Tuning a minibinder against a glutathione S-transferase domain protein

The target is a glutathione S-transferase C-terminal domain-containing protein from Actinomycetes: MLNQQLFDDVNNGPYKVLFATTEDAARAALGVYEARLRDYDHRLATRRYLFGDQLTDSDVRLFCTLASFDQTYVTGFPIDLRDKALRVHDLPNLWAYMRDLFTTPGFVDERDTEALGITPRPDGSYLGGFGDPVLASDDPDRLARWQAPAGREGLHGSSETSGPGGAGSWTLWNFAY

The starting binder has 77 residues: GEEVREDIFDRLYDIAETRPGIDPRRISGLDFRDDSDVFYLFFQVAREARRNGDKEVLEELEDLFDQFLDYLEEARR

A model of the two together, with the target as the first chain:
């Protein structure tokens, strides 16, 4: 149930917006995605990870979609939705959760974060997500914002059983992003 | 099986090859066996089709995407 909702509403949500052939359909699809993000923000106020105290492949799936949303998916949305679309940094628990995952040892490797556009390439440039050389923006502070303390150490949780490498298909998905 | 996802990918690839807004070097190495590559190709074609107002392609993409999601759902069983 939680995994199906994550897949339908978040991982596939941006695609439903992209495929919509009317503005009303695009707006409706975006509304479902945004409602799910707000639900997860509320859920993560008291839970270290999406399922609770264990880091799982669901956290990887959520991270992959959200990490590059601004520089990837939103760039394909209808113009009137691009500025209005809810951003992860507007949701305090979800944004802290993303930083907690990013700084968890072994969660993602540097090649994956480079392809997602979180960390710069050796020449200082950022990819636009999916490993796409078209940059979403030139933002020299991007990595520093990701590295800001998440403040989630007081929430009970263990990352030992579900490191990023343990979910093979999601590792490949992360890289292609 | 694997034939279904290859057929979906092949159709996506054919569409993508005709789109001037898609850099052929960004799609030439994609692997239909890699879910990330399939999702990336969907994104590339969708963004380009939407930018050009190509509703016919957007409708075809949605149909192919539904087929791919059905495949993935069955593969998880």
């Amino acid at each position: 149930m939680l995994n199906q909702q994550l897949f339908d509403d978040v991982n596939n949500g941006p695609y439903k917006v992209l495929f919509a052939t009317t503005e009303d359909a695009a707006r409706a699809a975006l509304g479902v995605y945004e409602a799910r993000l707000r639900d997860y923000d509320h859920r993560l106020a008291t839970r270290r990870y999406l399922f609770g105290d264990q880091l799982t492949d669901s956290d990887v799936r959520l991270f992959c979609t959200l990490a590059s949303f601004d520089q990837t998916y939103v760039t394909g949305f209808p113009i009137d939705l691009r500025d209005k679309a809810l951003r992860v940094h507007d949701l305090p628990n979800l944004w802290a959760y993303m930083r907690d995952l990013f700084t968890t040892p072994g969660f993602v490797d540097e090649r994956d974060t480079e392809a997602l556009g979180i960390t710069p390439r050796p020449d200082g440039s950022y990819l636009g997500g999916f490993g796409d050389p078209v940059l979403a923006s030139d933002d020299p502070d991007r990595l520093a914002r990701w590295q800001a303390p998440a403040g989630r150490e007081g929430l009970h949780g263990s990352s030992e059983t579900s490191g990023p490498g343990g979910a093979g298909s999601w590792t490949l998905w992360n890289f292609a992003y | 099986g694997e034939e279904v996802r290859e057929d979906i990918f092949d159709r996506l690839y054919d569409i993508a090859e005709t789109r001037p807004g898609i850099d052929p070097r960004r799609i030439s190495g994609l692997d239909f066996r890699d879910d990330s590559d399939v999702f990336y190709l969907f994104f590339q074609v969708a963004r380009e089709a939407r930018r050009n107002g190509d509703k016919e392609v957007l409708e075809e993409l949605e149909d192919l995407f539904d087929q791919f999601l059905d495949y993935l759902e069955e593969a998880r069983r």

The site includes a helical stretch of the target bearing F7, N12, Y15 and F19, a patch from T72 to P78, and loops around F130 and W173. The binder faces it mainly with helices 2 and 3. All structures and effects here come from computation, not measurement. Each variant is compared with the baseline, the best design so far.

What does L58M+E62R+R76Q do to binder helix 3? L58 touches target F19 and T21, E62 touches F19, and R76 sits near the like-charged target R61.

Prediction: The effect is strongly negative. R62 hydrogen-bonds to the F19 backbone and Q76 removes the charge conflict, but binder M58 and K55 both lose T21, which may outweigh those gains.

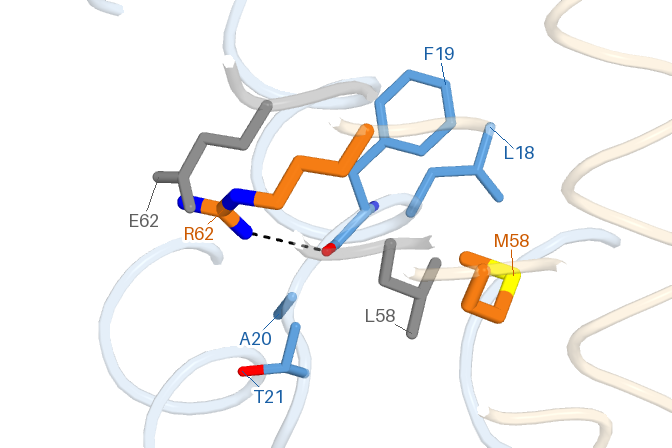
L58M and E62R near target F19 and T21, with old side chains gray, new ones orange and target residues blue. Here and below, any dashes link polar atoms that lie close in one sampled model; the description keeps to bonds found in a majority of the models.

How about D34S+F39R? Binder loop residue D34 has no steady contact, while F39 in helix 2 lies against target Y15 and W173.

Prediction: Modelled affinity increases, and this variant becomes the baseline. R39 keeps Y15 and adds hydrogen bonds to target N12 and the N11 backbone. Arginine's long reach and hydrogen-bond donors probably suit these polar groups, though S34, still without a steady contact, may contribute.

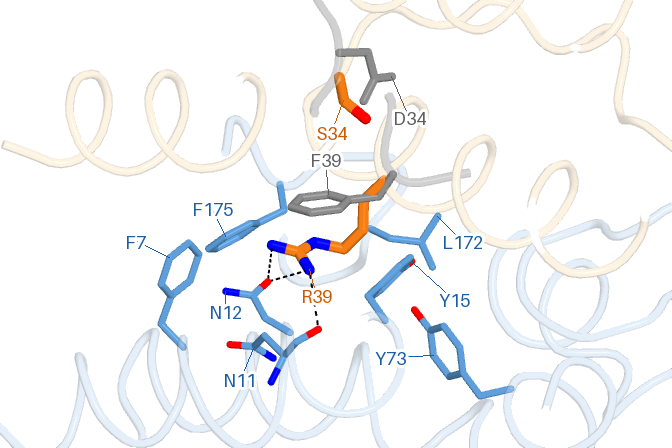
F39R and D34S with target N11, N12 and Y15.

What follows from S36G+Y40K in helix 2? Binder S36 grazes target L172 and Y177. Y40 contacts target T72 and F130 and hydrogen-bonds to D132 and the G129 backbone.

Prediction: The effect is negative. K40 lies against target F130 and W173 without tyrosine's hydrogen bonds, and G36 stays peripheral. These contacts alone do not establish the cause.

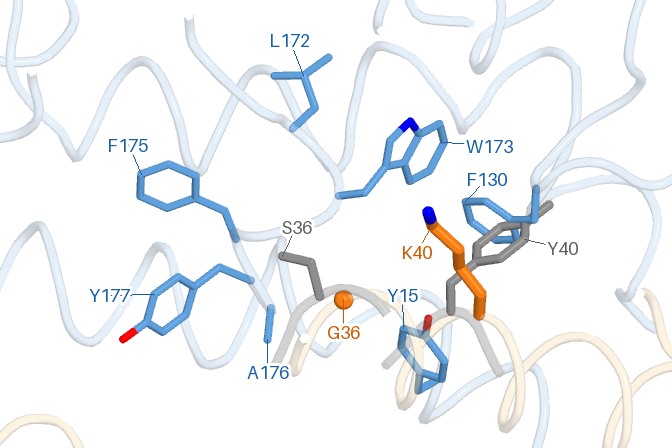
Y40K and S36G near target F130 and W173.

What if R39E+Y40L changes two binder neighbours, one bonded to target N11 and N12, the other to G129 and D132?

Prediction: Computed affinity decreases sharply. E39 bonds to target Y15 and Y73 instead, L40 touches F130 and D132 without hydrogen bonds, and binder F42 and F43 lose Y15. The shorter, acidic glutamate probably cannot replace arginine as a donor.

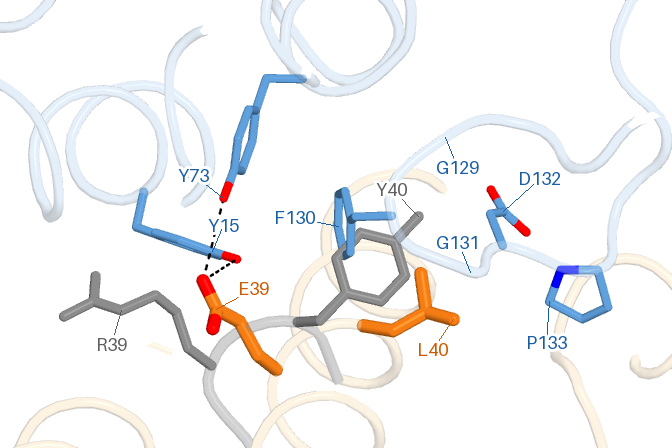
R39E and Y40L near target Y15, Y73 and F130.

How does E62A+E73K fare in helix 3? Binder E62 touches target F19, and E73 touches F7 near the like-charged D8.

Prediction: The effect is neutral, and the baseline stays. A62 and K73 keep the same aromatic partners, suggesting that neither acidic group is essential.

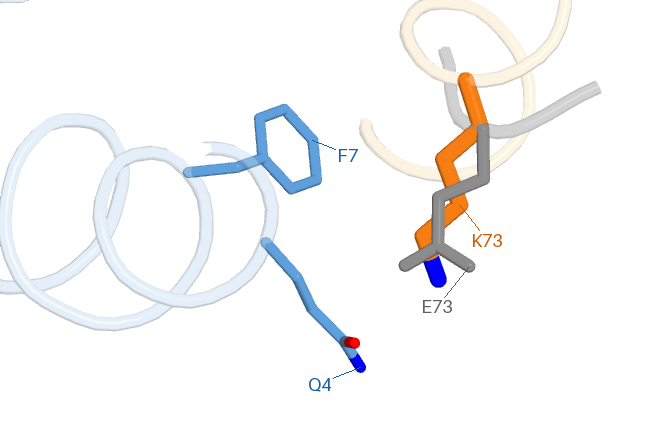
E73K beside target Q4 and F7.

What does D35N+S36G+Y40K do? It repeats an earlier pair, again replacing the tyrosine bonded to target G129 and D132, and adds a mutation at helix 2 residue D35, which skims target A176.

Prediction: Expected affinity is about unchanged, so nothing carries forward. K40 now bonds to the target F130 backbone. D35N appears to offset the pair's cost, though its faint contacts with A176 and Y177 do not explain how.

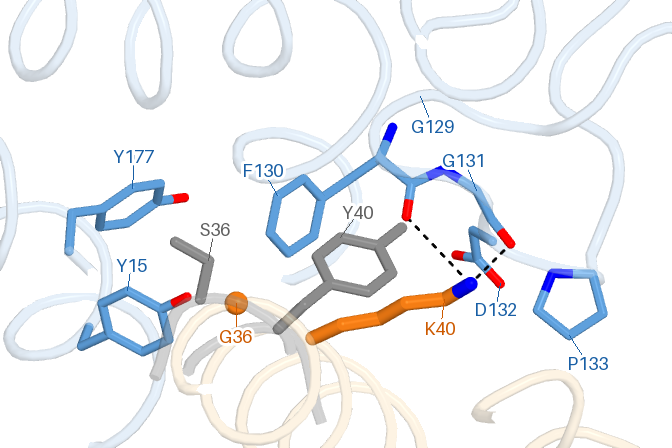
Y40K and S36G with target G129, F130 and D132.

What comes of S34A+R39Y+L61F? Binder S34 has no steady partner, R39 bonds to target N11 and N12, and L61 in helix 3 meets F19.

Prediction: A large negative effect results. A34 stays free and F61 keeps F19. Y39 bonds to N12 but loses N11, while binder Y40 loses target T72 and G129. A rigid ring may fit position 39 less well than flexible arginine.

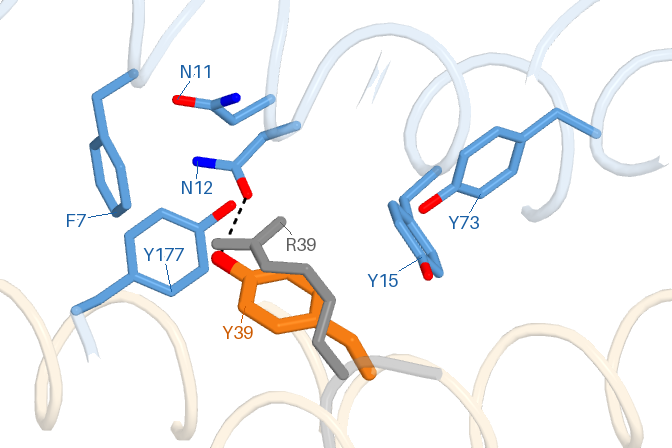
R39Y among target N11, N12 and Y15.

How does helix 3 take L58V+L69E+L72Y? Binder L58 touches target T21, L69 touches F7 and N12, and L72 touches F7.

Prediction: Modelled affinity decreases greatly. The binder shifts, V58 loses T21 and Y72 leaves F7, while E69 sets a charge against that ring. Poorer hydrophobic coverage is a plausible cause.

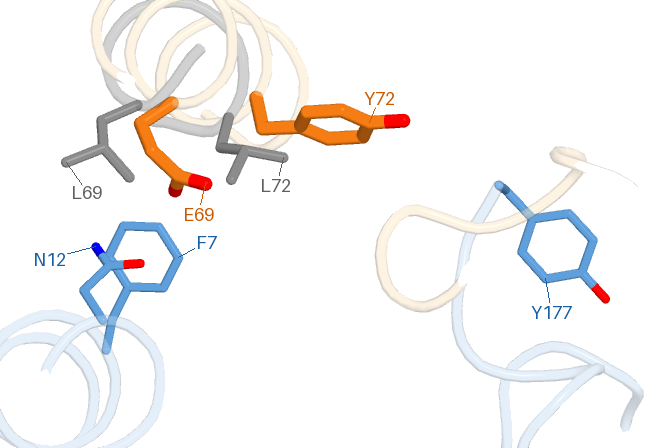
L69E and L72Y with target F7, N12 and Y177.

What about L30V+Q44N+R76Y? Binder loop residue L30 grazes target F130, Q44 in helix 2 skims D132 and P133, and R76 contacts F7 and R61.

Prediction: The effect is strongly negative. V30 and N44 make little contact, Y76 moves to target A176 and Y177, and binder Y40 loses its hydrogen bonds. Arginine's contacts may be worth having despite the nearby positive charge.

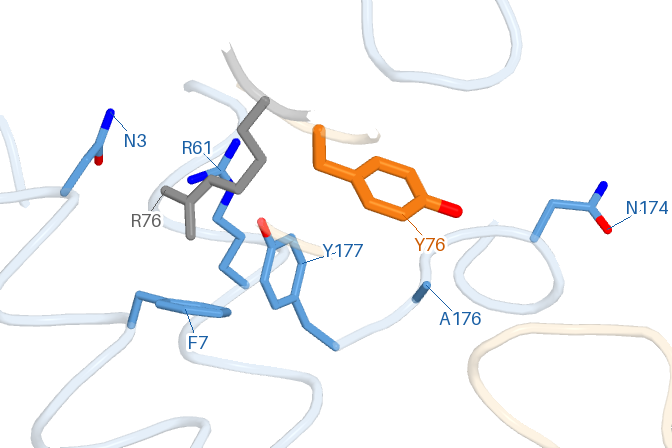
R76Y with target F7, R61, A176 and Y177.

Where does Q44N+L58E lead? Binder Q44 lies at the fringe of target D132 and P133, and L58 rests against T21.

Prediction: There is a steep decrease in computed affinity. N44 reaches target F130, but E58 has no steady contact. Glutamate probably suits the largely nonpolar surface around F19 and T21 poorly, although Q44N may share the blame.

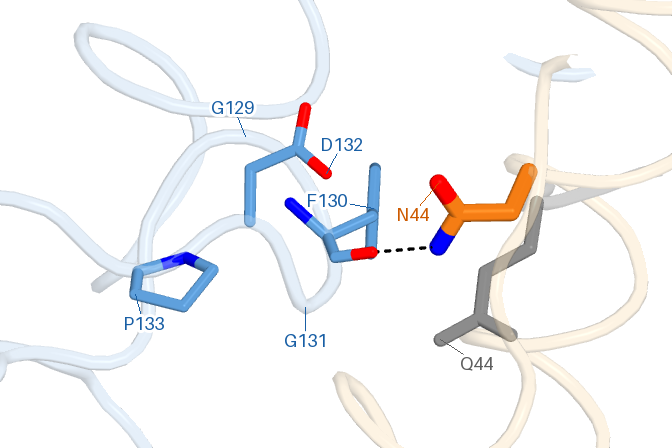
Q44N beside target F130, D132 and P133.

What happens with R26N+R39E+F65H? Binder loop residue R26 touches target V134, R39 bonds to N11 and N12, and F65 in helix 3 sits among N12, Y15 and F19.

Prediction: The effect is negative and large. N26 keeps only faint contact, and E39 loses both asparagines, though H65 bonds to N12. The second setback involving R39E points to arginine's value without isolating it.

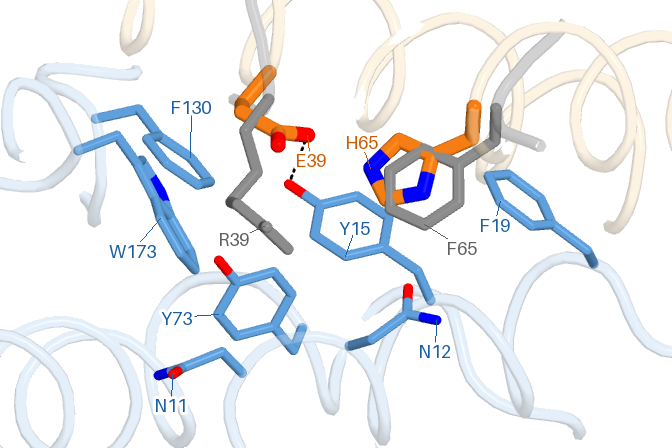
R39E and F65H near target N11, N12, Y15 and F19.

How does S36G+Y40G+L69V compare? Binder S36 skims target L172 and Y177, Y40 bonds to G129 and D132, and L69 touches F7 and N12.

Prediction: The effect is positive, and all three mutations join the baseline. The glycines make little contact and V69 keeps F7, while binder R39 and F43 gain target F130, and F42 gains F19. Removing the side chain at 40 may let its neighbours settle closer than lysine or leucine allows. Tyrosine's hydrogen bonds are dispensable here, but no single mutation can take the credit.

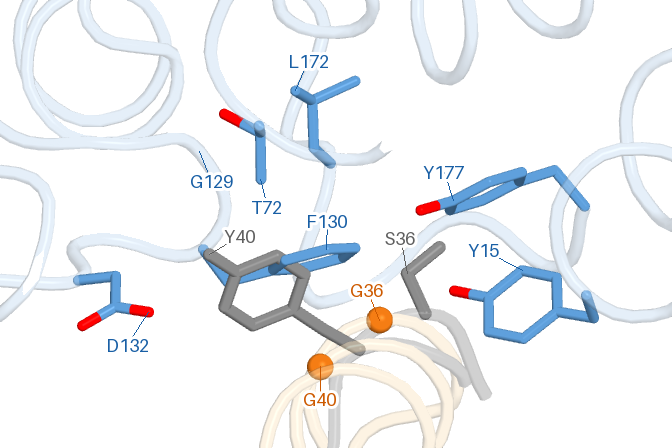
Y40G and S36G with target Y15, F130 and Y177.

What does L61M+F65M+L72G bring? Binder L61 meets target F19, F65 spans N12, Y15 and F19, and L72 covers F7.

Prediction: Expected affinity decreases sharply. Both methionines keep F19, but M65 loses N12 and G72 loses F7. Reduced packing is a likely cause, and glycine may also loosen helix 3.

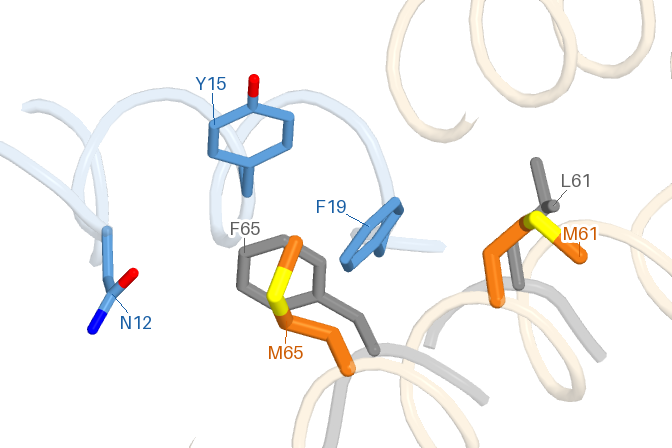
F65M and L61M beside target N12, Y15 and F19.

And F42M+L58F+E73R? Binder F42 in helix 2 touches target Y15 and F19, L58 touches F19 and T21, and E73 bonds to Q4 near D8.

Prediction: The effect is negative. R73 forms a salt bridge with D8, but M42 has no steady contact and F58 trades T21 for L18. The lost packing may outweigh the new charge pair.

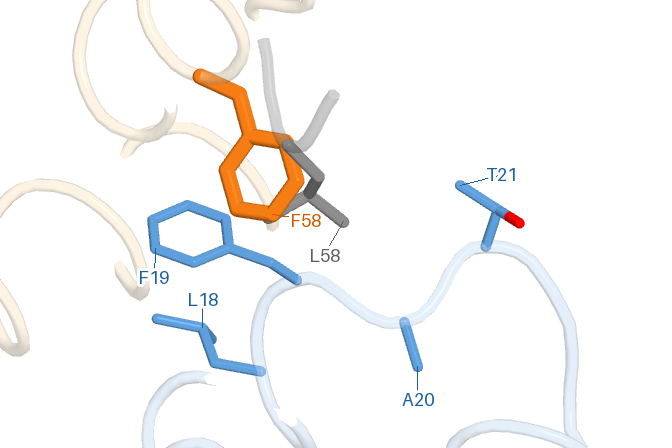
L58F near target L18, F19 and T21.

What results from F32T+R47L+L58Y? Binder loop residue F32 has no steady contact, R47 in helix 2 touches target G76 and V134 and forms a salt bridge with D132, and L58 spans F19 and T21.

Prediction: Modelled affinity decreases greatly. T32 stays free, L47 retains only G76, and Y58 bonds to the target L18 backbone but loses T21. The missing salt bridge and T21 contact may both matter.

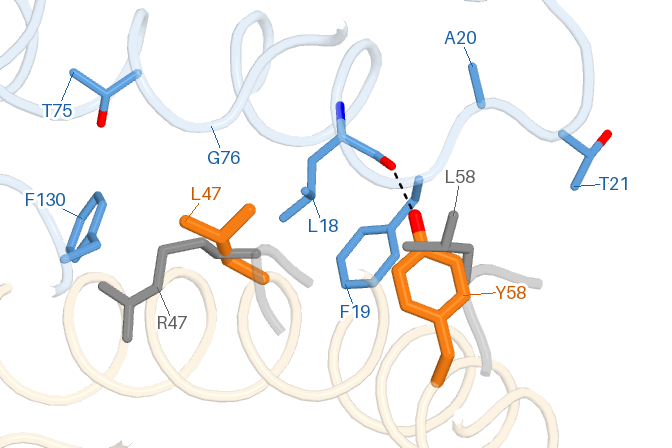
R47L and L58Y with target L18, F19, T21 and G76.

The best design carries D34S+S36G+F39R+Y40G+L69V, and its predicted affinity is far above that of the start: GEEVREDIFDRLYDIAETRPGIDPRRISGLDFRSDGDVRGLFFQVAREARRNGDKEVLEELEDLFDQFVDYLEEARR

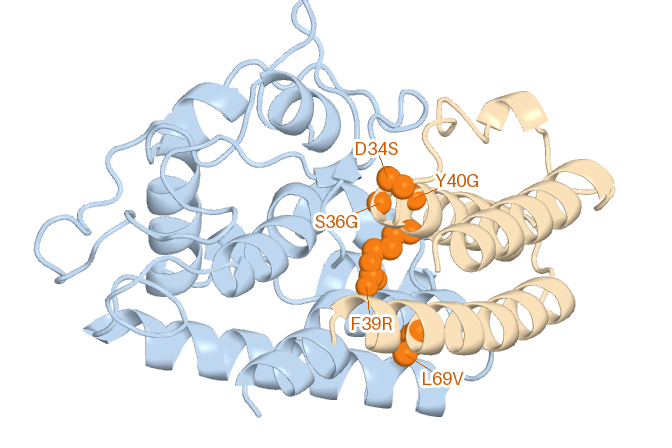
The final complex, with the target pale blue, the binder pale orange and the mutated side chains as orange spheres.

The predictions favor a binder that covers the target's exposed rings with nonpolar side chains. Binder F42 and F65 meet target Y15 and F19, F43 sits among L18, Y73 and F130, and V69 and L72 cover F7. Leucine appears to suit binder position 58: every replacement loses target T21 and fares worse, though always alongside other mutations.

Around this core, the favored design uses arginines: at 39 for target N11 and N12, at 47 for D132, and at 50, which is never varied, for the backbones of L18, A20 and G76. Glycines at binder 36 and 40 are favored in combination with V69. The predictions discourage combinations that put an acid at 39 or 58, remove the phenylalanines at 42 or 65, or replace R47, L72 or R76, even when a new hydrogen bond or salt bridge appears in exchange.